Target: PTS EIIB type-2 domain-containing protein, from bacteria.

Target sequence: MNKKIEIYIACGSGIATSTVVQEKVKQILAQSNIQASITKGNISQIPSKAETVDLILVTTRYVKPVKVPILPVFSLISGINEEQTAQKIVEECHRIIKGG

Starting minibinder sequence: SPEEDAAGYPNPNFRAYLEAGVAVADTAVELLVEDGYSDKQVMKDVEAILRRFLRGALGNVPEDEAQRVIKKMIKKLKKFARKFVKKYRAKLAQ

Predicted complex (target, then binder):
């Protein structure tokens, strides 16, 4: 395996929020045997990160179009519909691995 | 105290967790208000979301210490949440 999925986690708040989301995403991907490189930062960086990553996860509303998928993941913080969000993350990663 | 570490120095993690909790409350209130929940239900659900978030953020802290910290943080965060309810109700009324 020579390719990892590049994931950007975009949070509008401080380091504790992004850390919680990153840990949950790592757990979700590990359960599905998906290898990924995860970076995290501010929503203001989404346009530039979309040029280099495969998938963006956002904890707030983001409506500006970019060339890569954007998934809302606030449910990983709230716990409401968390399993549905985990399934969407896994499904999108599998699509990316298959080329599309 | 939650404002200080075991050695008595200011606890930078307390302020960071409080600031993150404010942002979580802001997002949670916005989404719940837009979904049509009553103010009473919004406040109840936001508190549950905040408790879940803070427990996760304090994951390696012993349970009794974590619960003491969470209790103090929730008291402060509910004041912000009430302000956010007013803010997002006003936005919907426009």
């Amino acid at each position: 395996m020579n390719k990892k999925i590049e994931i950007y986690i975009a949070c509008g708040s401080g380091i504790a929020t992004s850390t919680v989301v990153q840990e949950k995403v790592k757990q979700i991907l590990a359960q599905s045997n998906i290898q990924a490189s995860i970076t995290k930062g501010n929503i203001s960086q989404i346009p530039s990160k979309a040029e280099t990553v495969d998938l963006i996860l956002v904890t707030t509303r983001y409506v500006k179009p970019v060339k890569v998928p954007i998934l809302p993941v606030f449910s990983l913080i709230s716990g409401i519909n968390e399993e549905q969000t985990a399934q969407k993350i896994v499904e999108e990663c599998h699509r990316i691995i298959k080329g599309g | 105290s939650p404002e200080e570490d075991a050695a008595g120095y200011p606890n930078p993690n307390f302020r960071a967790y409080l600031e993150a909790g404010v942002a979580v409350a802001d997002t949670a209130v916005e989404l719940l208000v837009e979904d049509g929940y009553s103010d009473k239900q919004v406040m109840k659900d936001v508190e549950a979301i905040l408790r879940r978030f803070l427990r996760g953020a304090l994951g390696n802290v012993p349970e009794d210490e974590a619960q003491r910290v969470i209790k103090k943080m929730i008291k402060k965060l509910k004041k912000f949440a009430r302000k956010f309810v007013k803010k997002y109700r006003a936005k919907l009324a426009q």

All structures and binding outcomes here are computed predictions, not measurements.

## Design 1: V24A

Q: Would swapping the starting design for the V24A variant improve predicted binding?

A: No, it is a setback. In the binder's first helix, Val24 rests against target Phe74 and Ile77. Alanine probably leaves this hydrophobic patch underfilled, and no reliable binding pose emerges. The start remains the working design.

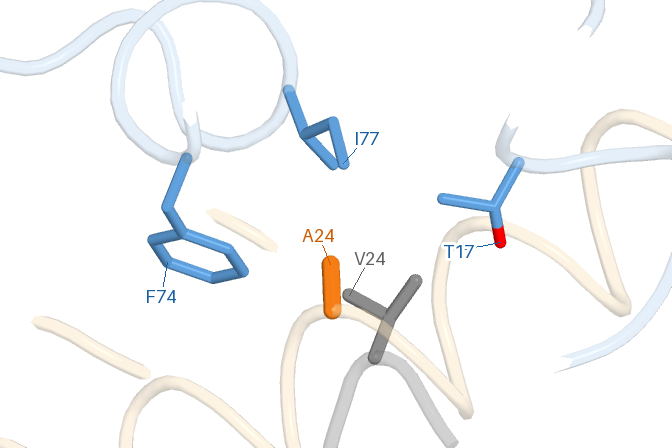
V24A near target Thr17, Phe74 and Ile77, with the old side chain gray, the new one orange and target residues blue. Only one of the repeated predictions is pictured each time, with dashes for its possible hydrogen bonds; some don't hold up in repeat predictions, and the text doesn't count them.

## Design 2: A28I

Q: Does A28I push predicted affinity up or down?

A: Down, so it is dropped. Binder Ala28, one turn further along, also meets target Phe74. With isoleucine the complex becomes uncertain, suggesting there is little room for a larger side chain.

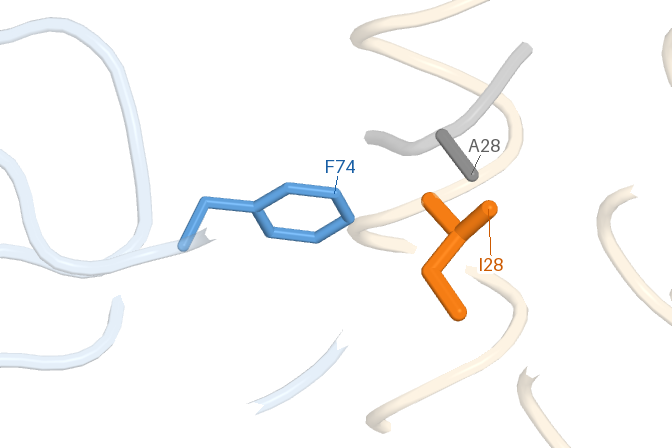
A28I beside target Phe74.

## Design 3: A23E

Q: With A23E, would the binder be expected to hold the target more firmly?

A: Yes, more firmly. In the first helix, Ala23 simply touches target Ser13. Glutamate hydrogen-bonds to the backbone of the target's Gly12, Ser13 and Gly14 loop and nestles against Gly12 and Thr60. Its carboxylate probably suits the loop's backbone NH groups. A23E enters the working design.

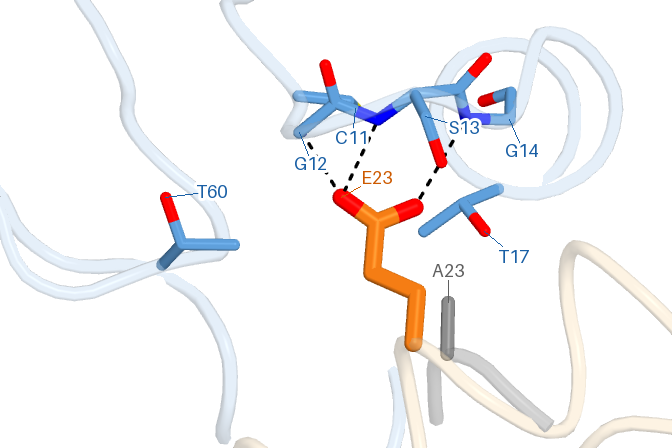
A23E with target Gly12, Ser13, Gly14 and Thr60.

## Design 4: G56M

Q: Would adding G56M to the working design improve modelled binding?

A: Yes, greatly. Gly56, in the binder's second helix, has no consistent target contact, whereas methionine reaches target Val20 and Ile77. Its flexible, nonpolar side chain likely covers hydrophobic surface that glycine leaves open. G56M is kept.

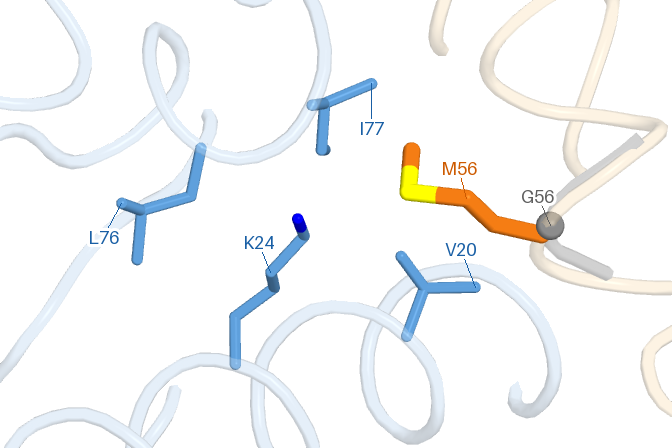
G56M with target Val20, Lys24, Leu76 and Ile77.

## Design 5: E19L+E30W+D45M+G59K

Q: Which way does E19L+E30W+D45M+G59K move predicted affinity?

A: Up. Three binder positions that lacked stable contacts find partners: Leu19 in the first helix meets target Ser13, Met45 in the second grazes target Ile80, and loop residue Lys59 forms a salt bridge with the target's Glu23. At binder position 30, glutamate's salt bridge to target Arg61 gives way to tryptophan lying against that arginine. No single substitution can be credited, and all four carry forward.

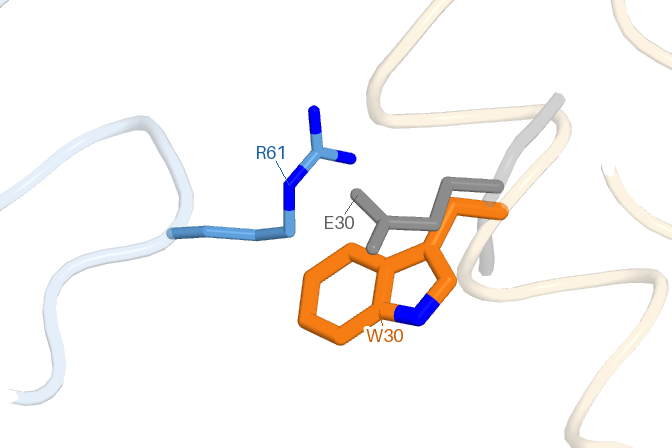
E30W beside target Arg61.

## Design 6: E3I+D5Y+T27I+A28W

Q: Would E3I+D5Y+T27I+A28W give a firmer predicted hold?

A: No, a far weaker one, and the set is discarded. Binder Thr27 and Ala28 both contact target Phe74, while loop residues Glu3 and Asp5 have no regular target partner. The variant has no dependable pose. Crowding by Trp28 would fit the A28I result, but the other substitutions may contribute.

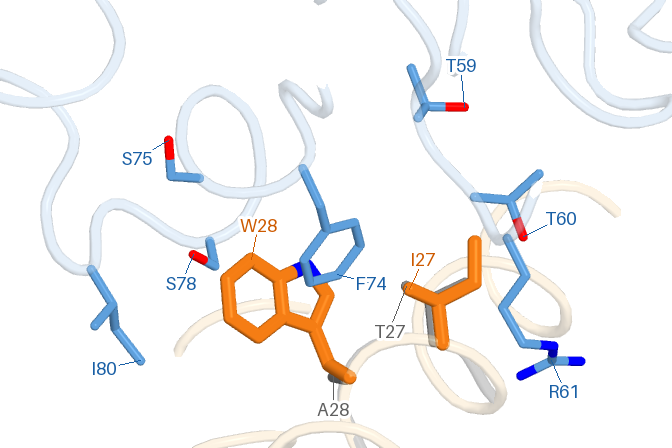
A28W and T27I, laid onto the earlier design's pose, near target Thr59, Arg61, Phe74 and Ser78.

## Design 7: D26Q

Q: Would switching to the D26Q variant improve computed binding?

A: No, it is a large setback. Asp26, in the binder's first helix, makes no lasting target contact, yet glutamine leaves the binding pose unresolved. The contacts do not explain this loss. Asp26 stays.

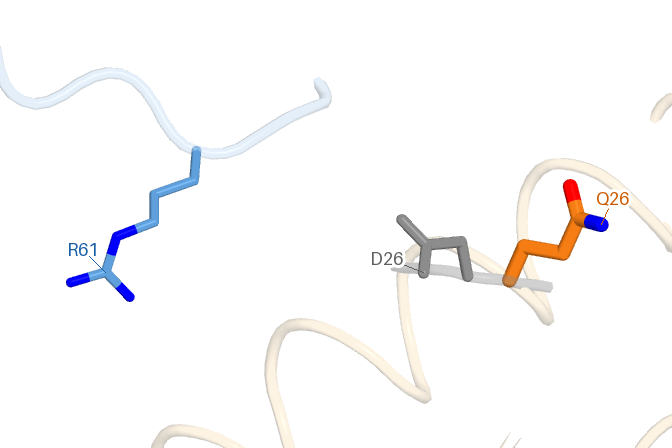
D26Q near target Arg61.

## Design 8: E23L

Q: Does E23L raise or lower the expected affinity?

A: It lowers it sharply. Binder Glu23 hydrogen-bonds to target Ser13 and to the backbone of Ser13 and Gly14. Leucine's side chain cannot make these bonds, which probably explains why no convincing complex is predicted. Glutamate is retained.

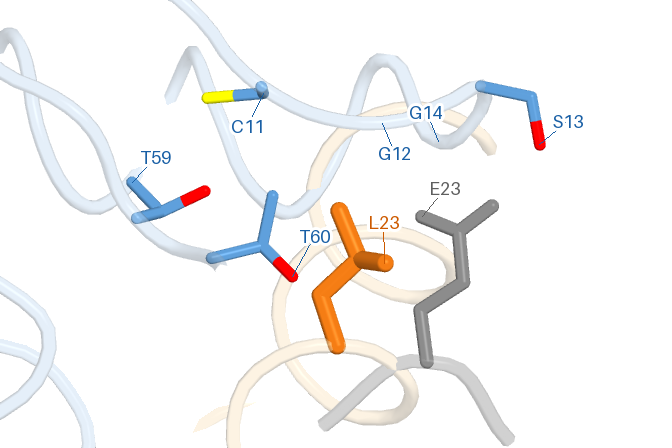
E23L, laid onto the earlier design's pose, with target Gly12, Ser13, Gly14 and Thr60.

## Design 9: A20H

Q: If the binder carried A20H, would its modelled grip be firmer?

A: No, less firm. Ala20, in the first helix, only brushes target Gly14, Ala16 and Thr17. Histidine makes fuller contact with Gly14 and Ala16, while binder Glu23 gains a hydrogen bond to the target's Gly12 backbone but loses its packing against Ser13. The larger ring may disturb that neighbouring fit, and Ala20 stays.

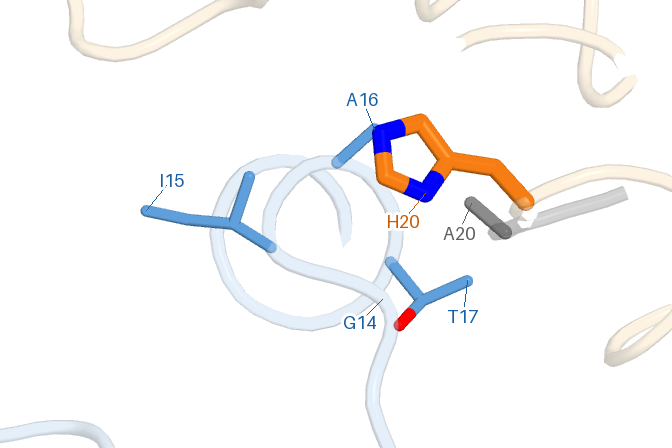
A20H with target Gly14, Ile15, Ala16 and Thr17.

## Design 10: Y17I+E23S+T27N+F53S

Q: Is Y17I+E23S+T27N+F53S predicted to improve on the working design?

A: No, it is a major setback and is set aside. Beforehand, binder Tyr17 touches target Ala16, binder Glu23 bonds to the target's Ser13 loop, and binder Thr27 meets target Phe74. Phe53, in the binder's second helix, covers target Ala16, Thr17, Val20 and Ile77. The variant cannot be placed reliably, perhaps because hydrogen bonding and packing suffer together.

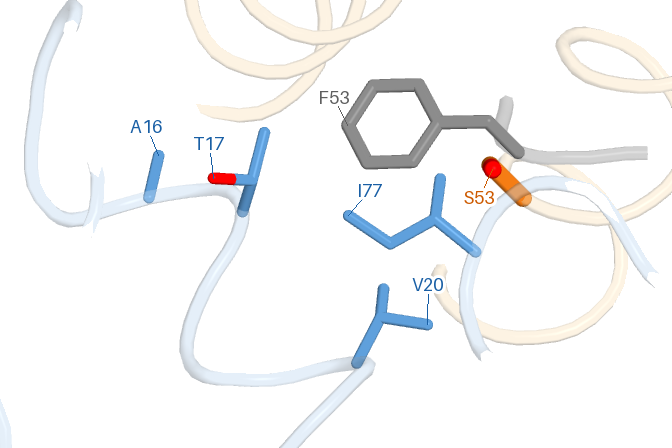
F53S with target Ala16, Thr17, Val20 and Ile77.

## Design 11: E23S

Q: Does E23S alone send predicted affinity up or down?

A: Far down, with no trustworthy pose. Serine can form hydrogen bonds, but it is uncharged and probably too short to reach target Ser13 and Gly14 as glutamate does. Alanine, leucine and serine all fall short here, pointing to a need for both reach and charge. The binder keeps Glu23.

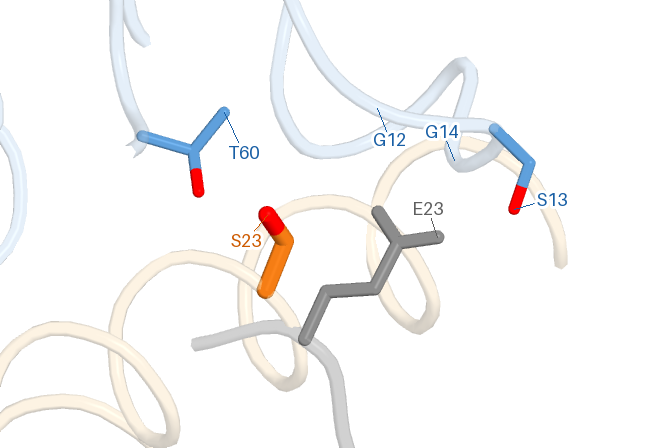
E23S, laid onto the earlier design's pose, with target Gly12, Ser13, Gly14 and Thr60.

## Design 12: A6Q+L19T+M45W+R52Q

Q: With A6Q+L19T+M45W+R52Q, would the binder be expected to hold on more firmly?

A: No, much less firmly, so none is adopted. Arg52, in the second helix, forms a salt bridge with target Glu82, hydrogen-bonds to the Ile77 backbone and lies along Ser78 and Gly79, although it sits near the like-charged target Lys24. Binder Leu19 touches target Ser13, binder Met45 skims target Ile80, and binder loop residue Ala6 has no settled contact. The variant's pose is uncertain. Losing the arginine's network is a plausible cause, but it is not tested alone.

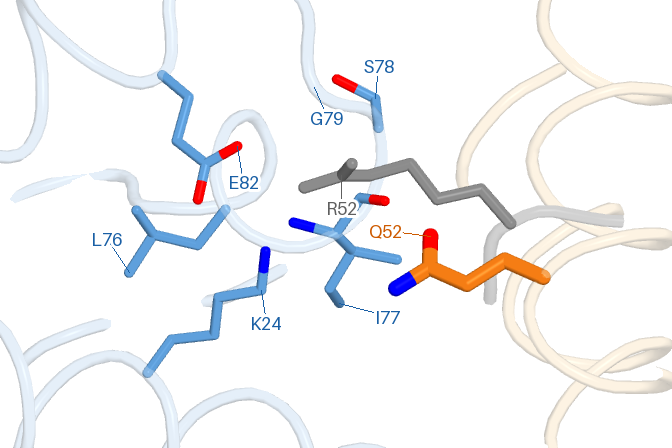
R52Q with target Lys24, Ile77, Ser78, Gly79 and Glu82.

## Design 13: A7T

Q: Would trading the working design for the A7T variant improve predicted binding?

A: No, it is a lateral change. Neither alanine nor threonine at this binder loop position engages the target consistently, which may be why the swap matters little. The working design is unchanged.

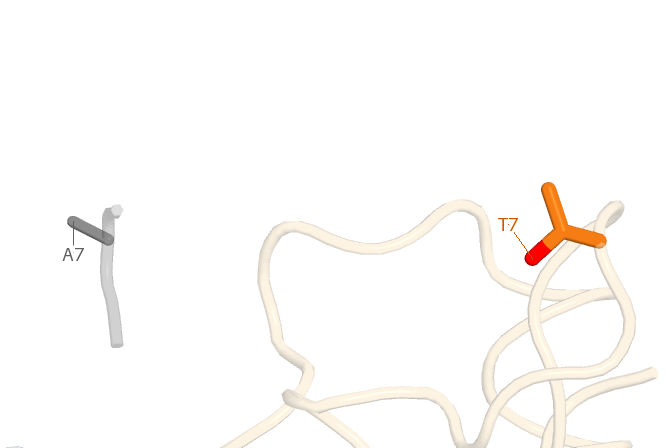
A7T, with the old binder laid onto the new pose and no target residue close enough to draw.

## Design 14: F53N

Q: Does F53N push computed affinity up or down?

A: Steeply down. Binder Phe53 spans target Ala16, Thr17, Val20 and Ile77, whereas asparagine reaches only Ile77. Binder Met56 also loses touch with Ile77, though Arg52 gains a hydrogen bond to the target's Leu76 backbone. A small polar side chain seems a poor match for this largely nonpolar surface, and Phe53 remains.

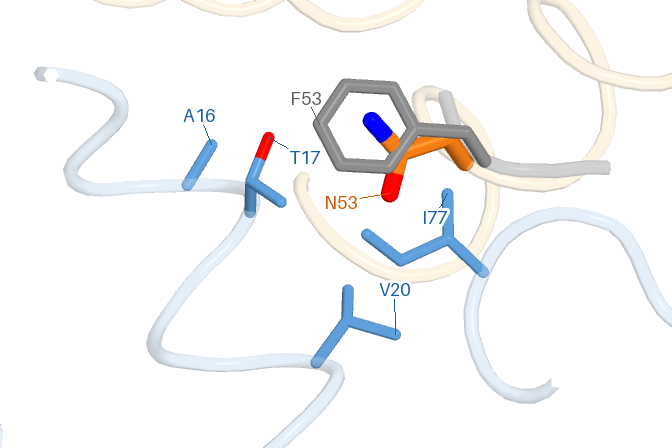
F53N with target Ala16, Thr17, Val20 and Ile77.

## Design 15: I49V

Q: Would I49V tighten the predicted hold on the target?

A: No, it loosens it greatly. Ile49, in the binder's second helix, leans on target Ser78, and valine yields no clear binding pose. Isoleucine's extra carbon may be needed to bridge the gap, though this contact hardly explains so large a loss. Ile49 is kept.

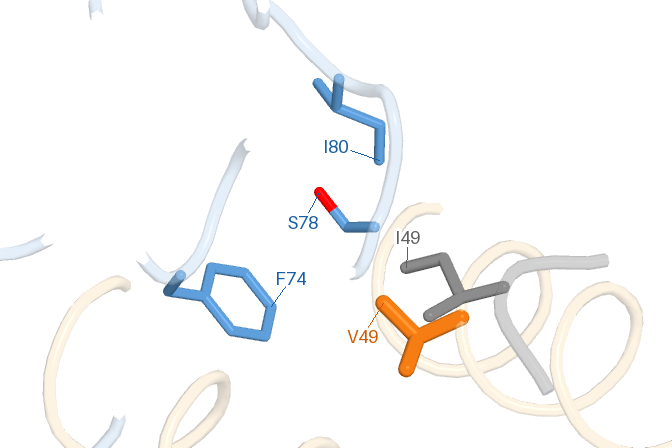
I49V with target Phe74, Ser78 and Ile80.

## Design 16: D26P

Q: Would moving to the D26P variant improve modelled binding?

A: No, it is a large setback and is not adopted. Neither residue contacts the target steadily, but binder Tyr17 and Phe53 both lose target Ala16. Binder Glu23 loses its bond to the target's Ser13 backbone while gaining contact with Cys11. Proline may distort the first helix, but glutamine also fares badly, so aspartate itself may matter, perhaps for its charge.

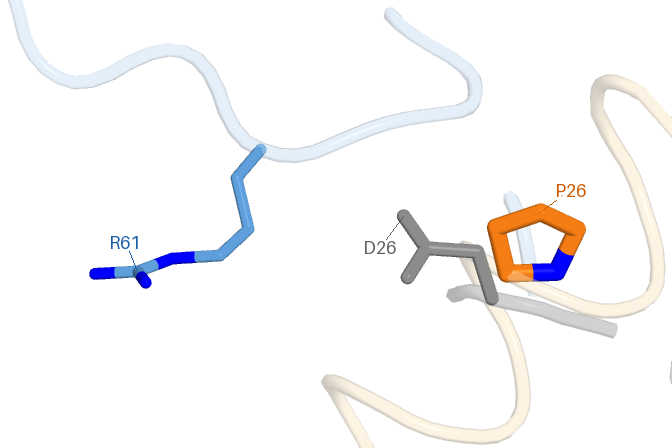
D26P near target Arg61.

## Design 17: D5W

Q: In which direction does D5W shift predicted affinity?

A: Down, so Asp5 stays. Neither aspartate nor tryptophan at this binder loop position makes a persistent target contact, leaving the decline unexplained.

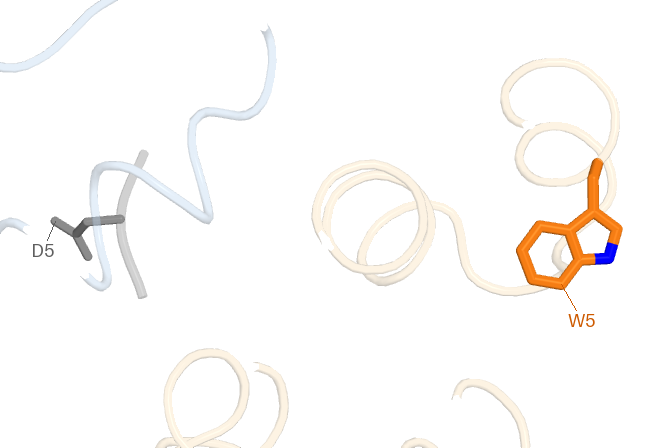
D5W, with the old binder laid onto the new pose and no target residue close enough to draw.

## What the predictions favor

Design 5 is the best overall, carrying E19L+A23E+E30W+D45M+G56M+G59K. It has a confidently modelled interface and far better predicted binding than the start.

Final sequence: SPEEDAAGYPNPNFRAYLLAGVEVADTAVWLLVEDGYSDKQVMKMVEAILRRFLRMALKNVPEDEAQRVIKKMIKKLKKFARKFVKKYRAKLAQ

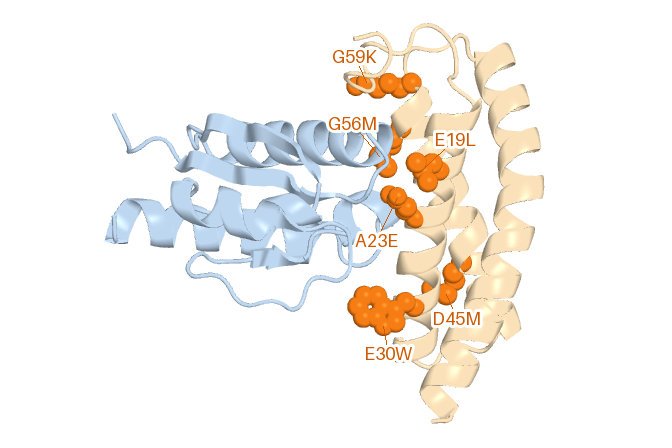
The final complex, with the target pale blue, the binder pale orange and side chains that differ from the start as orange spheres.

The predictions favor a binder that pairs a polar anchor with closely fitted hydrophobic packing. The anchor is glutamate at position 23, hydrogen-bonded to the target's Ser13 and Gly14 loop. Large nonpolar side chains, Phe53 and Met56, cover target Val20 and Ile77, while compact Val24 and small Ala28 fit against target Phe74 and Ile49 reaches target Ser78.

Around these, binder Arg52 and Lys59 pair with target Glu82 and Glu23 respectively, and binder Leu19 and Trp30 add packing, although none of these is tested alone.

The predictions argue against adding bulk at binder positions 20 and 28, shrinking the side chains at 24, 49 and 53, or removing the carboxylate at 23. They also favor keeping binder Asp26 and avoiding tryptophan at position 5: a residue without a direct target contact is not always free to change.